Mutating a minibinder against a ModE family transcriptional regulator

The target is a bacterial ModE family transcriptional regulator.

Target sequence: MRCEIRLLLYDPAGRPFMGVGTLWLLQRIDALASVRQAALDMEMSYPKALRMIQQLENQLGQPVVVRTRGGRAHGGAVLTPFGRGFVEGYIQLIHELQDTADARISGFIRPPG

Starting binder: PNPILLRRYAMIKRRIRPVQEVIRKLLRRRLRAEERGEEDGGISYLDFVRLIAILRILDKMEARIEELEEQQ

Predicted starting complex, target first:
């Protein structure tokens, strides 16, 4: 048997603003140093990628992605230190939740005695 | 430019790129299943996270190779 944990964050209006899609986008931005290239790599439109970033930043109250001027005219971008910390924390929380579920779930789906 | 080095760089990229594409296909399949509310997305949520990490490593390797090509 396998248990799967999913972690979705919702705003007060019930709209999701963080999940594996947003995680993937942020990790691609970090790897490719470009929002446009990250979106292309995921087969996602650039406007959708921008909306996902803005939704996340609005809910977190902090910038997650900033543009760089580091010598590329095609619009570089990097994760902020806050954004890196958030991504790392989200990943770690998924691992911890999954580990906890794996350790505990057999105890209540197998009847004692 | 050093043609032996350029050939080696191209060969390494030819080995990396198919793996990147397989990973992207798995990630896209799962993401589309999530968007449609489907129960079976192939890979697990945790495997999604792991594959993103592997793809990031492969992208860094490819980016480094491209830097070395530009230095030729």
């Amino acid at each position: 048997m396998r248990c799967e944990i999913r972690l979705l964050l919702y705003d007060p209006a019930g709209r999701p603003f963080m999940g594996v899609g947003t995680l993937w986008l942020l990790q691609r931005i970090d790897a490719l140093a470009s929002v446009r290239q990250a979106a292309l790599d995921m087969e996602m439109s650039y406007p959708k990628a921008l909306r996902m970033i803005q939704q996340l930043e609005n809910q977190l109250g902090q910038p997650v992605v900033v543009r760089t001027r580091g010598g590329r005219a095609h619009g570089g971008a990097v994760l902020t230190p806050f954004g890196r910390g958030f991504v790392e924390g989200y990943i770690q929380l998924i691992h911890e939740l999954q580990d906890t579920a794996d350790a505990r779930i057999s105890g209540f789906i197998r009847p004692p005695g | 430019p050093n043609p032996i080095l350029l050939r080696r760089y191209a060969m390494i990229k030819r080995r990396i790129r198919p793996v990147q594409e397989v990973i992207r296909k798995l990630l896209r399949r799962r993401l589309r299943a999530e968007e449609r509310g489907e129960e079976d997305g192939g890979i697990s949520y945790l495997d999604f996270v792991r594959l993103i990490a592997i793809l990031r490593i492969l992208d860094k390797m490819e980016a480094r190779i491209e830097e070395l090509e530009e230095q030729q």

All structures and binding outcomes here are computed predictions, with no laboratory measurements behind them.

1. Arg50Asp changes a residue in the binder's second helix that has no steady target contact. It is likely a setback relative to the starting design. Asp50 gains a hydrogen bond to target His95, while binder Leu31 loses touch with target Gly21. The contacts offer no clear explanation, and the start remains the running best.

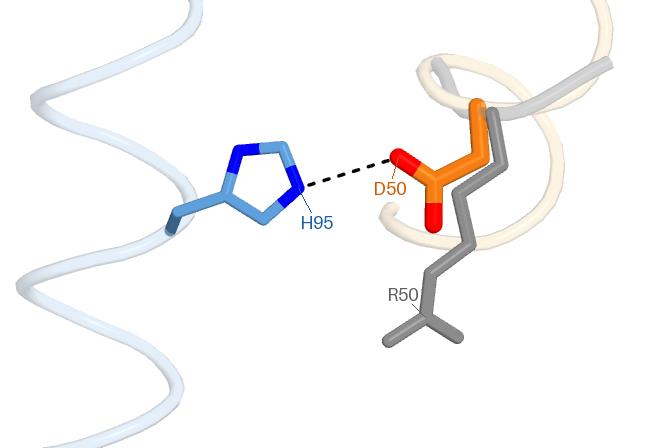
Arg50Asp beside target His95, with the old side chain in gray, the new one in orange and target residues in blue. Dashes in these pictures mark polar contacts in a single prediction; the discussion ignores those that don't recur across predictions.

2. Arg24Lys+Ala63Asn alters both helices. Arg24, in the first, forms a salt bridge with target Asp41 but lies near the like-charged target Arg28; Ala63 has no steady partner. Interaction is predicted to be favoured, making this the running best. Lys24 keeps the bridge and adds contact with target Trp24, while Asn63 grazes target Ala31. The extra packing may help, though neither mutation can be credited alone.

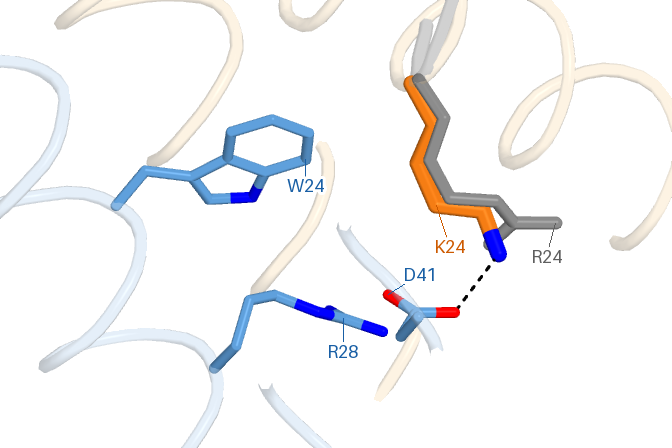
Arg24Lys with target Trp24, Arg28 and Asp41.

3. Ser44Ala removes a hydroxyl from the binder's loop, where serine rests against target Glu4. This sequence is predicted to bind more loosely and is dropped. Ala44 only brushes Glu4, and neighbouring Tyr45 loses packing with target Leu7 and Ile94. Serine may help shape the approach to the second helix.

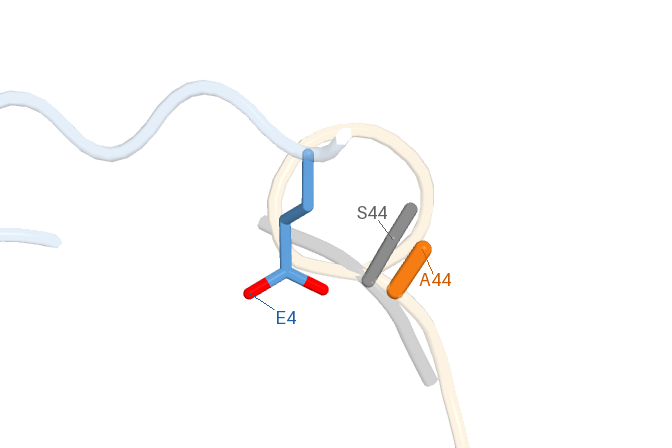
Ser44Ala beside target Glu4.

4. Ala53Glu+Arg56Tyr changes the second helix. Ala53 has no steady contact; Arg56 hydrogen-bonds to target Gln27 and pairs with target Asp30, close to the target's positive Arg84. The pair is likely a large setback and is discarded. Glu53 reaches target Ile91 and His95, and Tyr56 lies against Gln27, Asp30 and Ala31. A salt bridge disappears and a few contacts fade elsewhere, but these changes do not readily explain so large a drop.

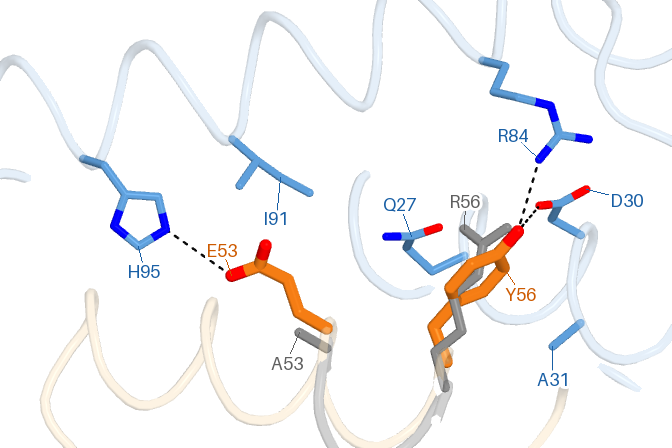
Ala53Glu+Arg56Tyr with target Gln27, Asp30, Ala31, Arg84, Ile91 and His95.

5. Arg28Leu+Phe48Gln replaces two binder residues touching target Trp24. Arg28 also bonds to the target's Glu43 side chain and Asp41 backbone, while Phe48 meets target Val20. Interaction is expected to be strongly disfavoured, so the running best stands. Leu28 retains packing but cannot form those polar bonds, and Gln48 no longer reaches Trp24. Either loss could be responsible.

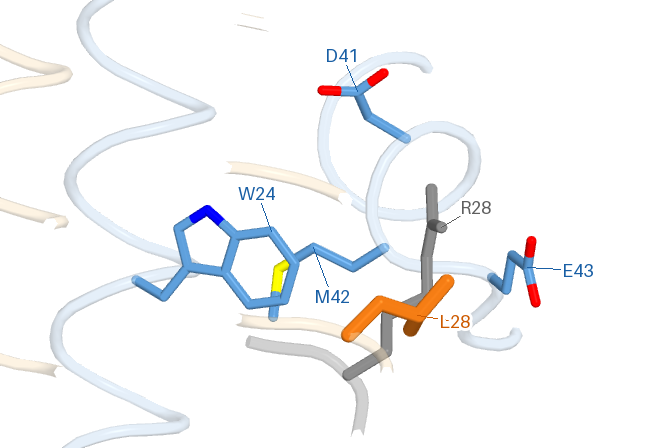
Arg28Leu with target Trp24, Asp41 and Glu43.

6. Ile52Ser+Arg56Tyr changes Ile52, which sits against target Leu23, Trp24 and Gln27, and revisits Arg56, the partner of target Gln27 and Asp30. This sequence is predicted to bind more tightly and becomes the running best. Ser52 still touches Trp24 and hydrogen-bonds to Gln27. Tyr56 covers Gln27, Asp30 and Ala31, hydrogen-bonding to Asp30, and binder Asn63 now bonds to Ala31's backbone. Since Tyr56 also appears in variant 4, its value may depend on its neighbours; perhaps the small serine lets the helix settle.

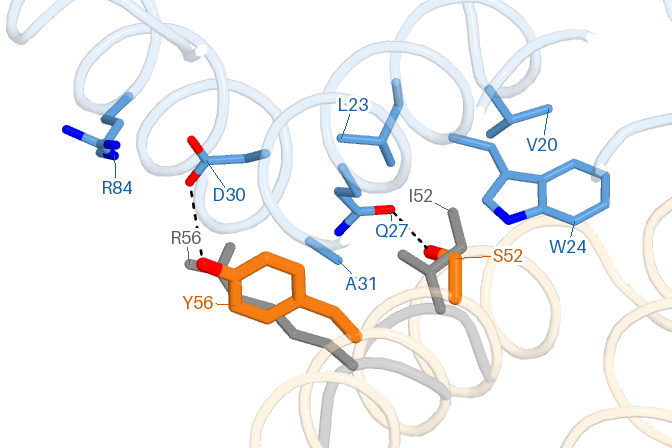
Ile52Ser+Arg56Tyr with target Leu23, Trp24, Gln27, Asp30 and Ala31.

7. Leu46Gln+Ser52Tyr replaces Leu46, which leans on target His95 and Gln98, and Ser52, beside target Trp24 and Gln27. It is likely a major setback and is not kept. The binder cannot be placed reliably, so its contacts are unknown. Tyrosine may be too bulky at position 52, or the loss of leucine's nonpolar surface may matter.

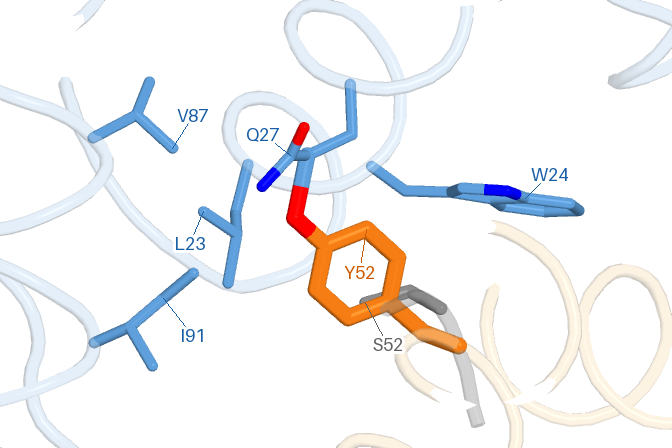
Ser52Tyr with target Leu23, Trp24 and Gln27.

8. Tyr45Ile+Leu55Gln changes two residues of the second helix. Tyr45 touches target Glu4, Arg6, Val20 and Ile94 and hydrogen-bonds to Tyr90 and the Leu7 backbone; Leu55 meets target Trp24 and Arg28. Interaction is predicted to be essentially unaffected, and the running best stays. Ile45 keeps Glu4, Arg6 and Val20, while Gln55 hydrogen-bonds to Trp24. Either tyrosine's extra contacts are dispensable or glutamine compensates for them.

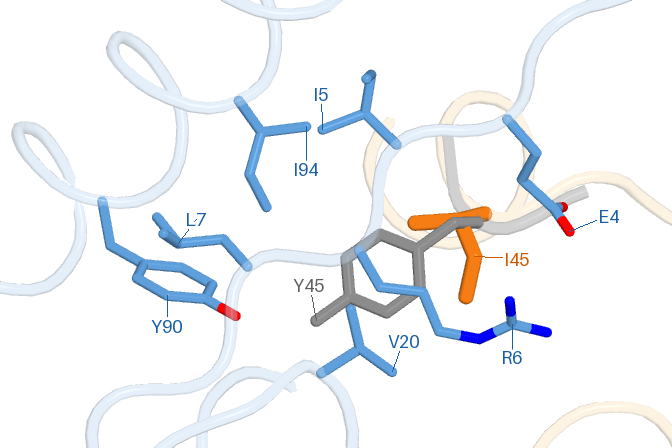
Tyr45Ile with target Glu4, Arg6, Leu7, Val20, Tyr90 and Ile94.

9. Leu27Arg+Arg30Gln alters the first helix, where Leu27 rests on target Trp24 and Arg30 pairs with target Glu4, near target Arg6. This sequence is predicted to bind far more loosely and is dropped. No trustworthy binding arrangement emerges. Placing a charge at a nonpolar contact and removing a salt bridge are both plausible causes.

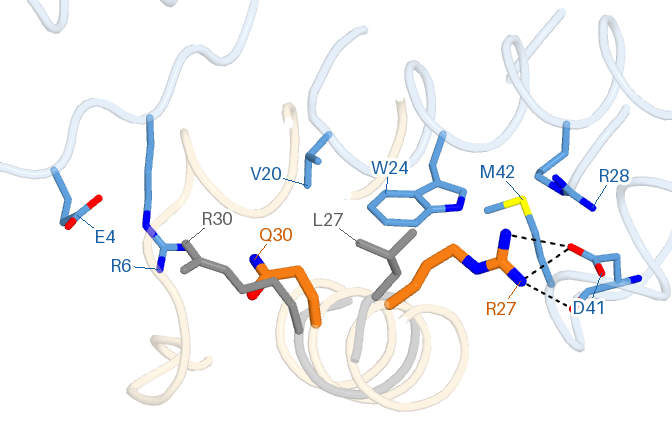
Leu27Arg+Arg30Gln with target Glu4, Arg6 and Trp24.

10. Leu31Lys changes a first-helix residue nestled against target Val20, Gly21 and Trp24. It is likely a setback and is left behind. Lys31 keeps Trp24 but turns toward target Met44 and the Glu43 backbone, while binder Arg28 and Arg30 lose their bridges to target Glu43 and Glu4. Other bridges form, but a compact nonpolar side chain seems to fit this patch better.

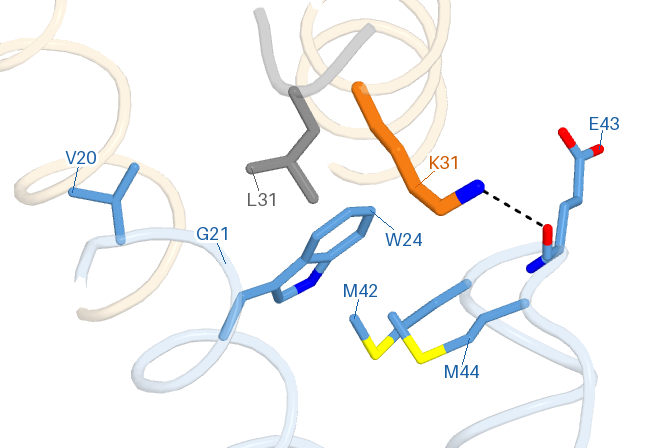
Leu31Lys with target Val20, Gly21, Trp24, Glu43 and Met44.

11. Asp59Ser replaces a second-helix residue that forms a salt bridge with target Arg28 and touches target Ala31. Interaction is predicted to be favoured, and this becomes the running best. Ser59 hydrogen-bonds to that same arginine. A neutral hydroxyl may cost less to remove from water than a carboxylate, and it avoids negative charge near target Asp30.

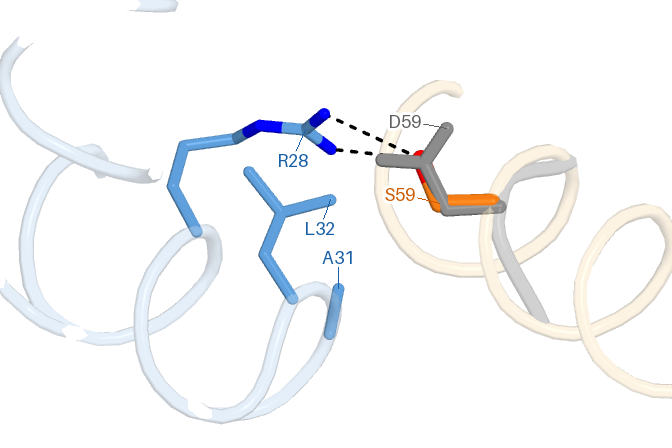
Asp59Ser with target Arg28, Ala31 and Leu32.

12. Ala53Gln lengthens a side chain that only skims target Gln27. Predicted binding is about as tight as before, so alanine stays. Gln53 reaches target Ile91, but this added contact apparently contributes little.

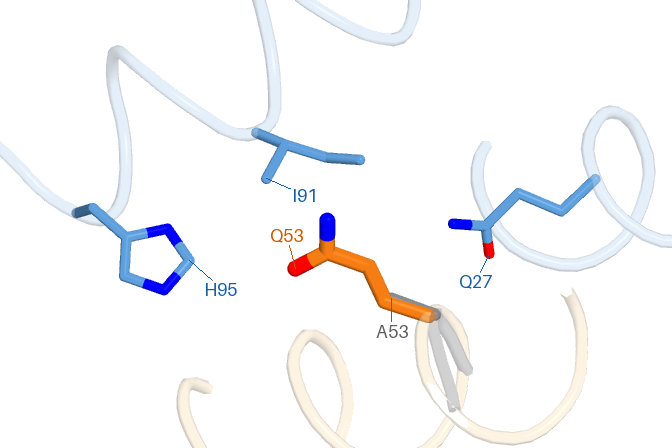
Ala53Gln with target Gln27, Ile91 and His95.

13. Glu21Arg reverses a charge on the first helix, at a position without a steady target partner. It is likely a wash and is not adopted. Arg21 finds no partner either, consistent with a site outside the interface.

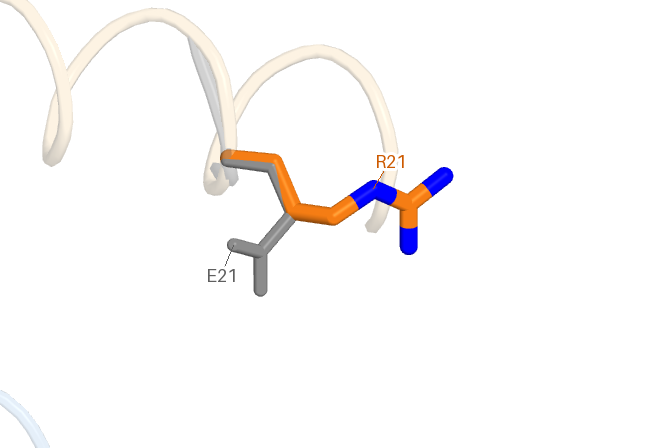
Glu21Arg, with no target residue close enough to be drawn.

14. Leu31Phe+Leu46Phe enlarges two leucines, the first touching target Gly21 and Trp24, the second target His95 and Gln98. Interaction is expected to be disfavoured, so both leucines remain. Phe31 adds target Met44 and Phe46 adds target Ile94, yet binder Lys24 and Leu55 lose contact with Trp24. One or both rings may wedge the helices away from it.

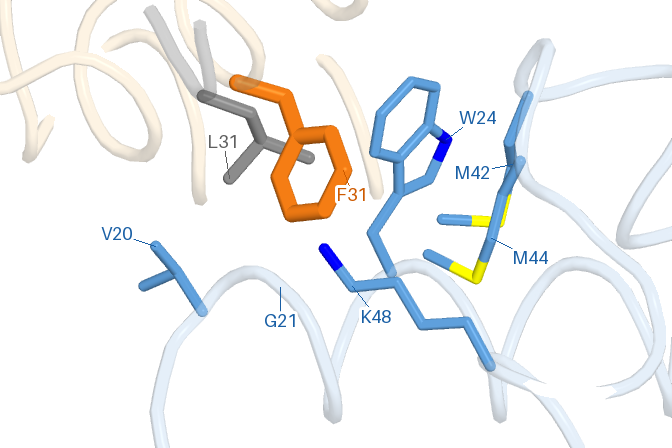
Leu31Phe with target Gly21, Trp24 and Met44.

15. Arg50Asp+Ala53Glu places acids at positions that lightly touch target His95 and Gln27, respectively. This sequence is predicted to bind with roughly unchanged tightness, leaving the running best in place. Asp50 hydrogen-bonds to His95, and Glu53 meets target Ile91. Both mutations appear in earlier setbacks, so their effects seem to depend on the surrounding sequence.

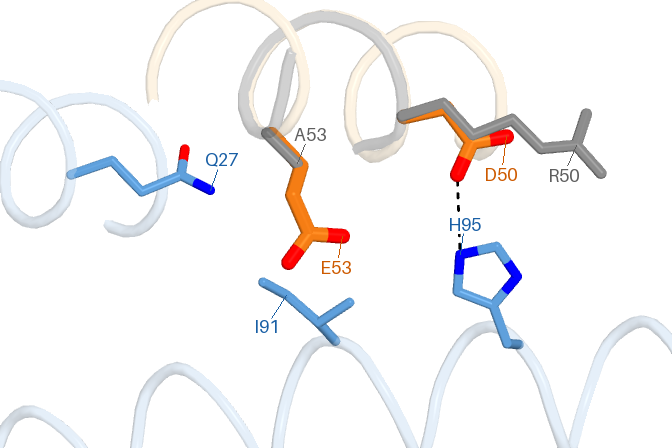
Arg50Asp+Ala53Glu with target Gln27, Ile91 and His95.

16. Phe48Ala+Ser52Ala trims Phe48, which covers target Val20 and Trp24, and Ser52, which touches Trp24 and bonds to target Gln27. It is likely a setback and is discarded. Ala48 leaves Trp24 and scarcely reaches Val20; Ala52 keeps Trp24 but cannot bond to Gln27. Lost aromatic packing would also fit variant 5, though neither variant isolates Phe48.

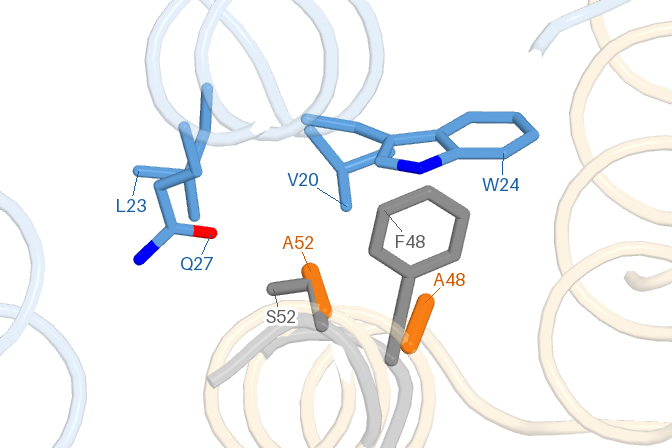
Phe48Ala+Ser52Ala with target Val20, Trp24 and Gln27.

The best design overall is variant 11, carrying Arg24Lys+Ile52Ser+Arg56Tyr+Asp59Ser+Ala63Asn. It is predicted to bind far better than the start, with a confidently modelled interface.

Final binder: PNPILLRRYAMIKRRIRPVQEVIKKLLRRRLRAEERGEEDGGISYLDFVRLSAILYILSKMENRIEELEEQQ

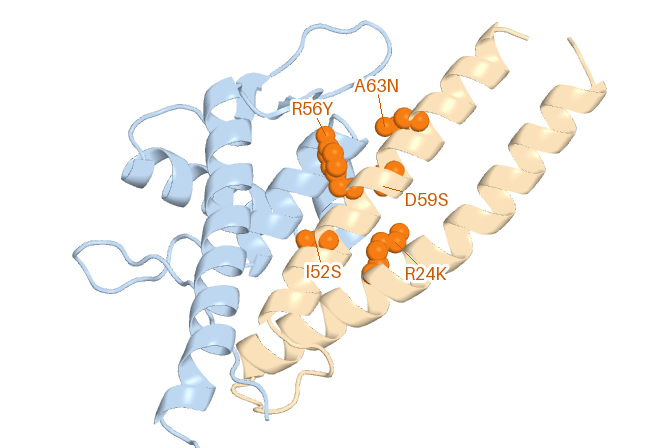
The final complex, with the target in pale blue, the binder in pale orange and the mutated side chains as orange spheres.

The predictions favour a binder that surrounds target Trp24 with nonpolar side chains: leucines at 27 and 31 and phenylalanine at 48. Leu46 and Val49 extend this surface toward target Ile91, Ile94 and His95. Tyr45 reaches the target's N-terminal stretch, though isoleucine is tolerated there alongside Gln55, and serine is preferred to alanine at 44.

On the first helix, the favoured designs keep positive residues at 24, 28 and 30, facing target Asp41, Glu43 and Glu4. On the second, they use neutral hydrogen-bonding residues: Ser52 for target Gln27, Tyr56 for Asp30, Ser59 for Arg28 and Asn63 for the Ala31 backbone. Among these, only Ser59's benefit is shown in isolation.

The predictions argue against lysine at 31 and, less certainly because the mutations come in pairs, against charge at 27, bulky rings at 31, 46 or 52, and giving up Arg28 or Phe48. Changes at positions 21, 50 and 53 bring no predicted gain, even when they add contacts.